A nanobody against NAD(+) synthetase

The starting design is a 124-residue nanobody that sits against a helix and a neighbouring strand of its target, the NH(3)-dependent NAD(+) synthetase (nadE) of Coprothermobacter proteolyticus. All structures and binding effects described here are computed, not measured.

Target sequence: MNTAMEETQRIEQFLRKALVSERKHGYLIGVSGGLDSAVVLKLLVQAVGKENVLGLILPDRDTEKKSTTLARSLLEQEKVPYKVISMTPLLRHLGVYKDMPLFLLPTRGLKESIVRRFYNDYTKKLNKPVFFAQWEEPPTQLPYFYEGIAYYRIKHRVRMATLYYYAEKNDYLLVGCTNLSERLIGFYVKYGDDVCDVAPIAHLYKTEVRQLSEYLSVPEDIRNRPPSPDLIPGITDEYSLGINYETLDQILAGLEEGKTAEDLKQLFPADIVELVINQVKFTQKLEGKPYMLKRA

Starting design: DVQLVESGGGLVQPGGSLRLSCAASGFNFDQYAVGWFRQAPGKEREFIGAISYSGDSTYYAVSEKGRFTISRDNSKNTLYLQMNSLRPEDTAVYYCAAQENWYDLEDSSDFRYWGQGTLVTVSS

The two are predicted to dock like this:
Amino acid sequence: MNTAMEETQRIEQFLRKALVSERKHGYLIGVSGGLDSAVVLKLLVQAVGKENVLGLILPDRDTEKKSTTLARSLLEQEKVPYKVISMTPLLRHLGVYKDMPLFLLPTRGLKESIVRRFYNDYTKKLNKPVFFAQWEEPPTQLPYFYEGIAYYRIKHRVRMATLYYYAEKNDYLLVGCTNLSERLIGFYVKYGDDVCDVAPIAHLYKTEVRQLSEYLSVPEDIRNRPPSPDLIPGITDEYSLGINYETLDQILAGLEEGKTAEDLKQLFPADIVELVINQVKFTQKLEGKPYMLKRA
Amino acid sequence: DVQLVESGGGLVQPGGSLRLSCAASGFNFDQYAVGWFRQAPGKEREFIGAISYSGDSTYYAVSEKGRFTISRDNSKNTLYLQMNSLRPEDTAVYYCAAQENWYDLEDSSDFRYWGQGTLVTVSS
Repeated sequence: MNTAMEETQRIEQFLRKALVSERKHGYLIGVSGGLDSAVVLKLLVQAVGKENVLGLILPDRDTEKKSTTLARSLLEQEKVPYKVISMTPLLRHLGVYKDMPLFLLPTRGLKESIVRRFYNDYTKKLNKPVFFAQWEEPPTQLPYFYEGIAYYRIKHRVRMATLYYYAEKNDYLLVGCTNLSERLIGFYVKYGDDVCDVAPIAHLYKTEVRQLSEYLSVPEDIRNRPPSPDLIPGITDEYSLGINYETLDQILAGLEEGKTAEDLKQLFPADIVELVINQVKFTQKLEGKPYMLKRA
Repeated sequence: DVQLVESGGGLVQPGGSLRLSCAASGFNFDQYAVGWFRQAPGKEREFIGAISYSGDSTYYAVSEKGRFTISRDNSKNTLYLQMNSLRPEDTAVYYCAAQENWYDLEDSSDFRYWGQGTLVTVSS
């Protein structure tokens, strides 16, 4: 990565050029209260001005209250117009909340505890973190396994649909907040949070996004939060991955520099290195395109 | 129960000043944008202005010419409208309203909660 100042200028120019090339009036962004969307929001305001940005806050029943508070506070601080649109009625109508009967648990703390017990049990039975196991053959002995996958993935897809509706209503481009670390290991939902018109931080590792957040003066209470999709109680990025971002990004950067698996195993546990390398290879096949026949 | 209760209306002479208050209860006032509307007899309801949940941003209808000032005190769950240089055409029922959004603020359909109104009469 260039210096934070140079990288900011480069991204801002990219954002301005995309707006002109597509002949759009501004950018629509989903603001989660997390780091990546905060960095992108700051970049958008600096690139095209607050009056040409619209923020959406899209909570559901399981969204941590702090996420909505932080998102609202940031949008107010940046003086960006925004809407708060609860996804709960639509998700309830679809039956999503019945598939995971968390409503029977009286407190968020209890919900988080029970969810973490299922994740720990899955990890033991699958002999790998749940994120990496989700693409394997269905384990018929794991309760709520497929329901859990559908539960979190549908939330991203409902958010994507909502984001595009408002982007099109305003003749705006939808900006995405996926970073390079997420892209390389497939830590996104296909046809969900990976779908956008413009992806200004898709070339930056998570740890580089953190460096940029400091330069951009993203509030500390956002910068210090554990990364989380905030879709299932108790589940952060690093909990789901079983690897912290510092370790993950060092392995990924090593691969970019041409280090071999053997080189990386001198620095990191061998099982973690193999897990990451195998996931990167697998993710290269997940390009988000349907299988299609070639024209005869 | 959600309530927004306006007060401070009454009779005032042209050129005078009046301060309206709106007391909120039954919801998280400090998470809502709040605003003022008015409706003169026989006319449609008219947006005056709004203030963001934090109070850091204000937005006024173009027609208000800088005579009105909106403020809020989140510690008291209260919204205010300071009206100066009042004219007979300002005679109306004044309503406060609240919404979660800070977008397209003149659209009254986005306001979720409404007060009952307070009458302001400007005449000699």

Residues are numbered sequentially along each chain, not by an antibody scheme. In the binder's CDR2 loop, S52 and S54 hydrogen bond to target E76, while Y53 lies against the same helix. CDR3 residues 100 to 103 follow the target strand from Y82 to V84, and binder D110 forms a salt bridge with target K83. Each candidate is made from the best design so far, called the parent, and compared with it.

Does Q to M at position 31, together with E to M at position 100, weaken or strengthen binding? It greatly weakens predicted binding. In the parent, Q31 in CDR1 grazes target R72, and E100 rests against target V84. The candidate has no reliable pose. Hydrophobic methionines may be poor substitutes for polar groups near an arginine, but neither mutation can be blamed individually.

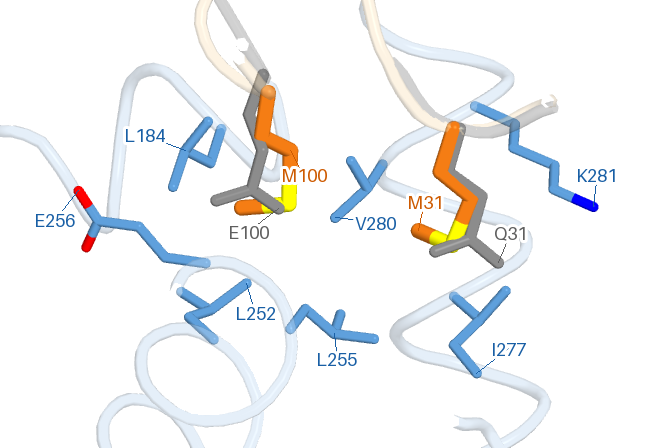
Q to M at position 31 and E to M at position 100, with the old binder laid onto the new pose, old side chains gray, new ones orange, and target residues including L184, L252 and I277 blue. These views use one predicted model apiece and draw its polar contacts as dashes; the text goes by what most predictions agree on, which may be fewer bonds.

Do Q to W at position 31 and Y to F at position 103 make the nanobody bind better? No, it is predicted to bind far worse. The parent's Y103 lies against target L54 and K83 and hydrogen bonds to target N170. Phenylalanine keeps the ring but lacks the hydroxyl, while tryptophan adds bulk near target R72. Either could explain why no convincing complex emerges.

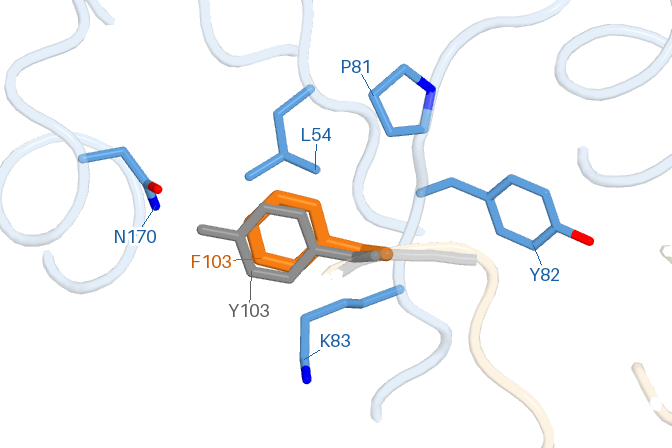
Y to F at position 103, with target L54, K83 and N170.

Would Q to E at position 31, with D to N at position 56, help or hurt the interaction? It is predicted to help, and both mutations pass into the new parent. Where Q31 only brushes target R72, E31 settles against it and forms a salt bridge with target K65. In CDR2, the backbone hydrogen bond from D56 to target K79 gives way to a faint contact from N56. An acid beside basic residues is the likelier source of the gain, though this pair cannot establish that.

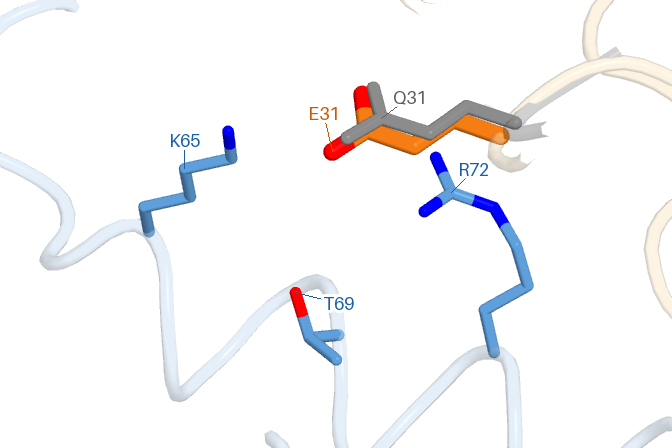
Q to E at position 31, with target K65, T69 and R72.

Would you keep or drop the candidate with S to G at position 57? Drop it, since modelled binding suffers badly. In the parent, this CDR2 serine hydrogen bonds to target K79, and with glycine the binder cannot be placed with confidence. Losing the hydroxyl, loosening the loop, or both may be responsible.

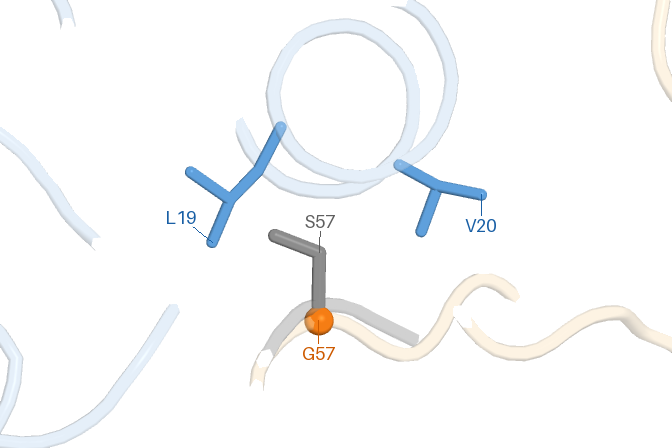
S to G at position 57, with the old binder laid onto the new pose and target L19 and V20 drawn.

After W to M at position 102, does binding go down? Yes, predicted binding falls steeply. Binder W102 presses against target Y82, and their backbones share a hydrogen bond. Methionine could make the same backbone bond in principle, yet the candidate finds no dependable pose. This suggests that the broad, rigid indole ring helps seat CDR3 on the strand.

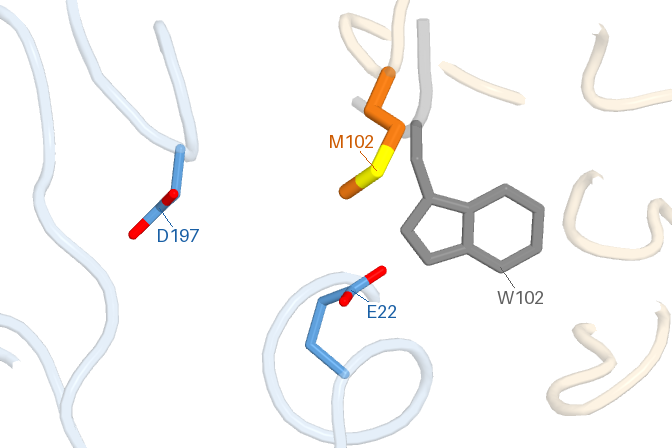
W to M at position 102, with the old binder laid onto the new pose and target E22 and D197 drawn.

Does N to E at position 101 compromise binding? Yes, severely in the prediction, which leaves the binder's placement uncertain. The parent's N101 contacts target K83 and hydrogen bonds to the backbone of target V84. An acid might look attractive beside a lysine, but glutamate is longer and brings a charge close to the strand's backbone, where it may fit poorly.

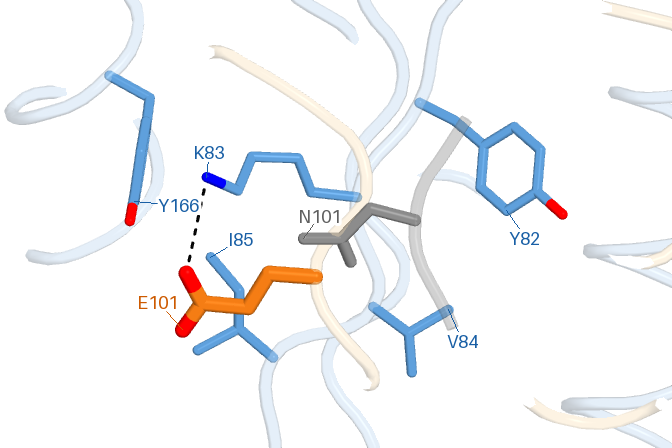
N to E at position 101, with target Y82, K83 and V84.

Does Y to Q at position 103 weaken or strengthen binding? It weakens computed binding sharply, and no trustworthy pose remains. Glutamine can form hydrogen bonds, as the parent's tyrosine does with target N170, but it has no flat ring to lay against target L54 and K83. Polarity alone seems insufficient here.

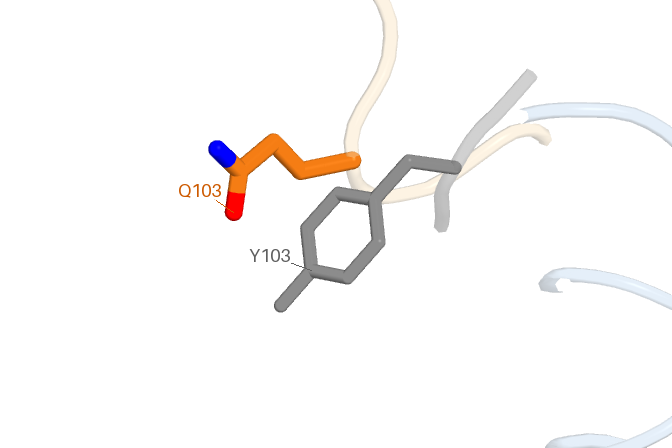
Y to Q at position 103, with the old binder laid onto the new pose and no target residue near enough to draw.

Do E to Q at position 31 and N to R at position 56 improve binding? No, the candidate is expected to bind far worse and has no credible pose. Glutamine removes the charge that pairs with target K65. Arginine replaces a light contact with target K79 by bringing in a long, positive side chain that the lysine might repel. This pair does not separate the two effects.

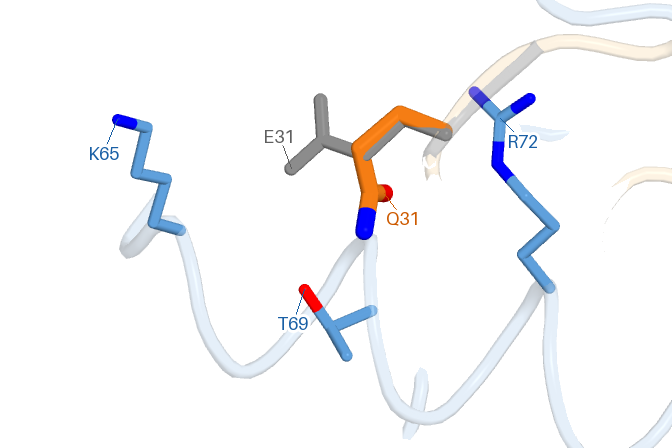
E to Q at position 31, with target K65, T69 and R72.

Would N to G at position 101 help or hurt? It helps predicted binding, so G101 is carried forward. The asparagine's packing against target K83 and its hydrogen bond to target V84 disappear, and glycine only skims target Y82 and K83. However, neighbouring binder E100 gains a backbone-to-backbone hydrogen bond with V84. Glycine's small size and flexibility plausibly let the loop align with the strand, which would also fit the poor result with the larger glutamate.

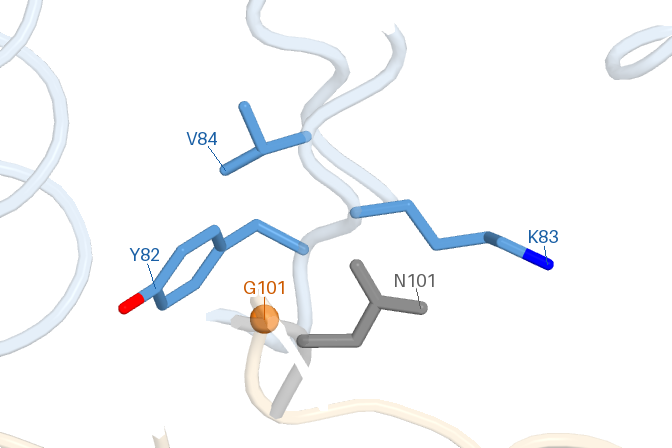
N to G at position 101, with target Y82, K83 and V84.

Would you keep or drop Y to F at position 103 as a lone mutation? Drop it, because predicted binding is far weaker. The parent's Y103 lies against target L54 and K83 and hydrogen bonds to target N170. Only the hydroxyl is removed, so that group appears to matter. Contacts for F103 are unavailable, which leaves the mechanism open.

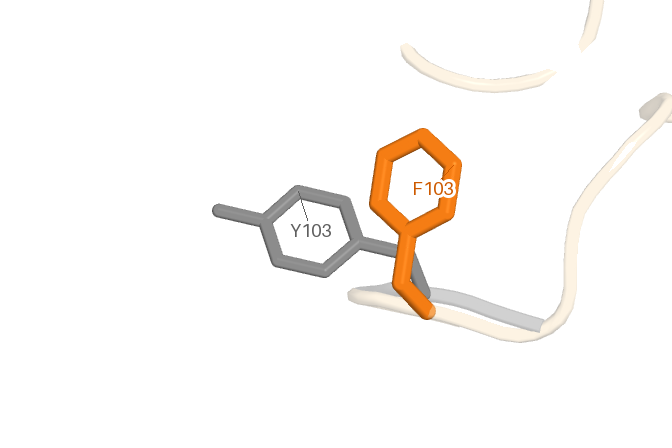
Y to F at position 103, with the old binder laid onto the new pose and no target residue within drawing range.

After E to F at position 100, does binding decline? Yes, it is predicted to decline greatly, with no reliable pose. In this parent, E100 forms a salt bridge with target R72 as well as touching target V84 and pairing with its backbone. Phenylalanine might suit a valine neighbour, but it gives up the charge and may crowd the strand pairing.

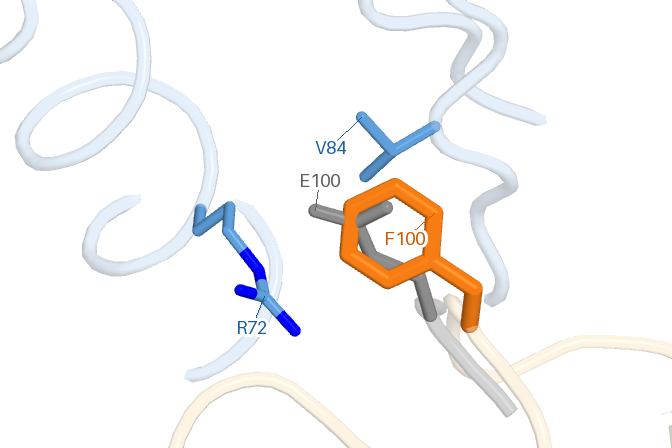
E to F at position 100, with target R72 and V84.

Does D to W at position 110 compromise binding? Yes, modelled binding is heavily compromised. The parent's D110, late in CDR3, pairs with the positive charge of target K83. Tryptophan is neutral and much bulkier, and either property could account for the lack of a convincing complex.

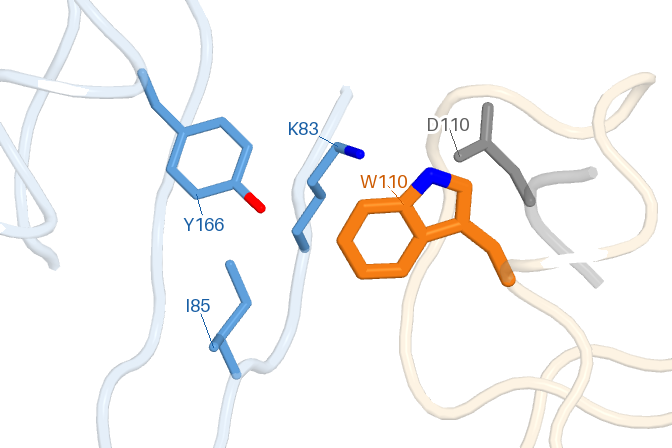
D to W at position 110, with target K83, I85 and Y166.

Does D to E at position 110 weaken or strengthen binding? It strengthens predicted binding, and this candidate becomes the parent. Both acids form a salt bridge with target K83, so the contacts alone do not explain the gain. Glutamate's extra methylene may let it reach the lysine more comfortably.

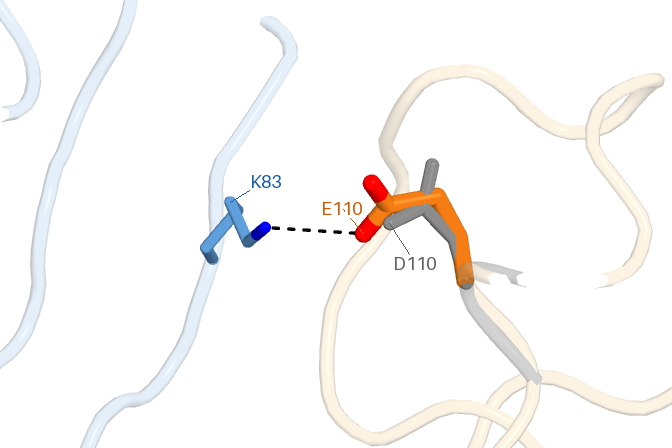
D to E at position 110, with target K83.

Does E to Q at position 31, on its own, make the nanobody bind better? No, it is predicted to bind worse, so E31 stays. Q31 still rests against target R72 and adds a backbone hydrogen bond to it, but the salt bridge with target K65 is lost. The two side chains are similar in size, so this comparison points to the charge as the useful feature. The larger loss when R56 accompanies this mutation hints that the arginine does harm too, although the parents differ.

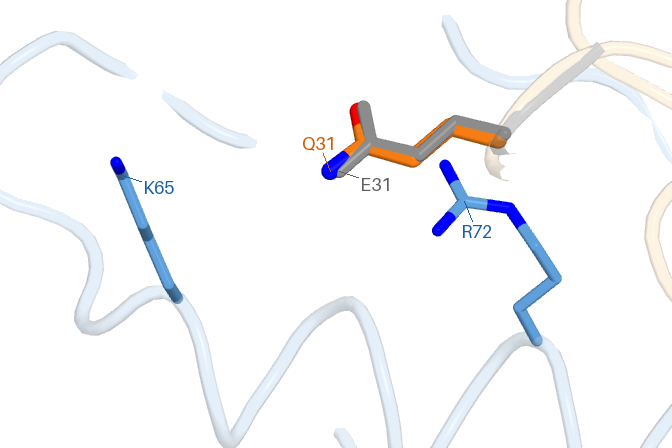
E to Q at position 31, with target K65 and R72.

The best design overall carries Q to E at position 31, D to N at position 56, N to G at position 101 and D to E at position 110. Its predicted binding is far better than that of the starting design, and its interface is modelled with moderate confidence.

Final design: DVQLVESGGGLVQPGGSLRLSCAASGFNFDEYAVGWFRQAPGKEREFIGAISYSGNSTYYAVSEKGRFTISRDNSKNTLYLQMNSLRPEDTAVYYCAAQEGWYDLEDSSEFRYWGQGTLVTVSS

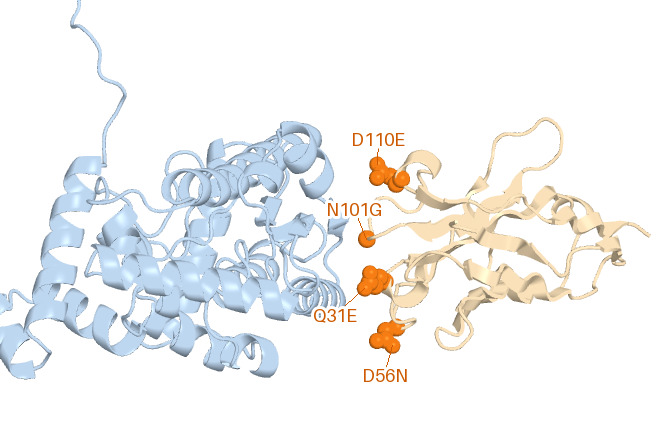
The whole final complex, with the target pale blue, the binder pale orange, and side chains that differ from the start as orange spheres.

The predictions favor a binder that meets this target's basic residues with acids: E31 for target K65, E100 for target R72, and glutamate in preference to aspartate at position 110 for target K83. They also favor a CDR3 that pairs with the target strand through the backbones of E100 and W102, with a small, flexible glycine between them. Aromatic packing comes from W102 against target Y82 and from Y103 against target L54 and K83. Tyrosine is preferred there over both phenylalanine and glutamine, even though its hydrogen bond to target N170 is absent from the final model.

In CDR2, S52, Y53 and S54 supply hydrogen bonds to target E76, though no candidate tests them, and serine is favored over glycine at position 57. The value of N56 by itself is unknown. The predictions argue against neutralizing the interface acids, trading them for bulky hydrophobic residues, placing glutamate at position 101, or removing the rings at positions 102 and 103.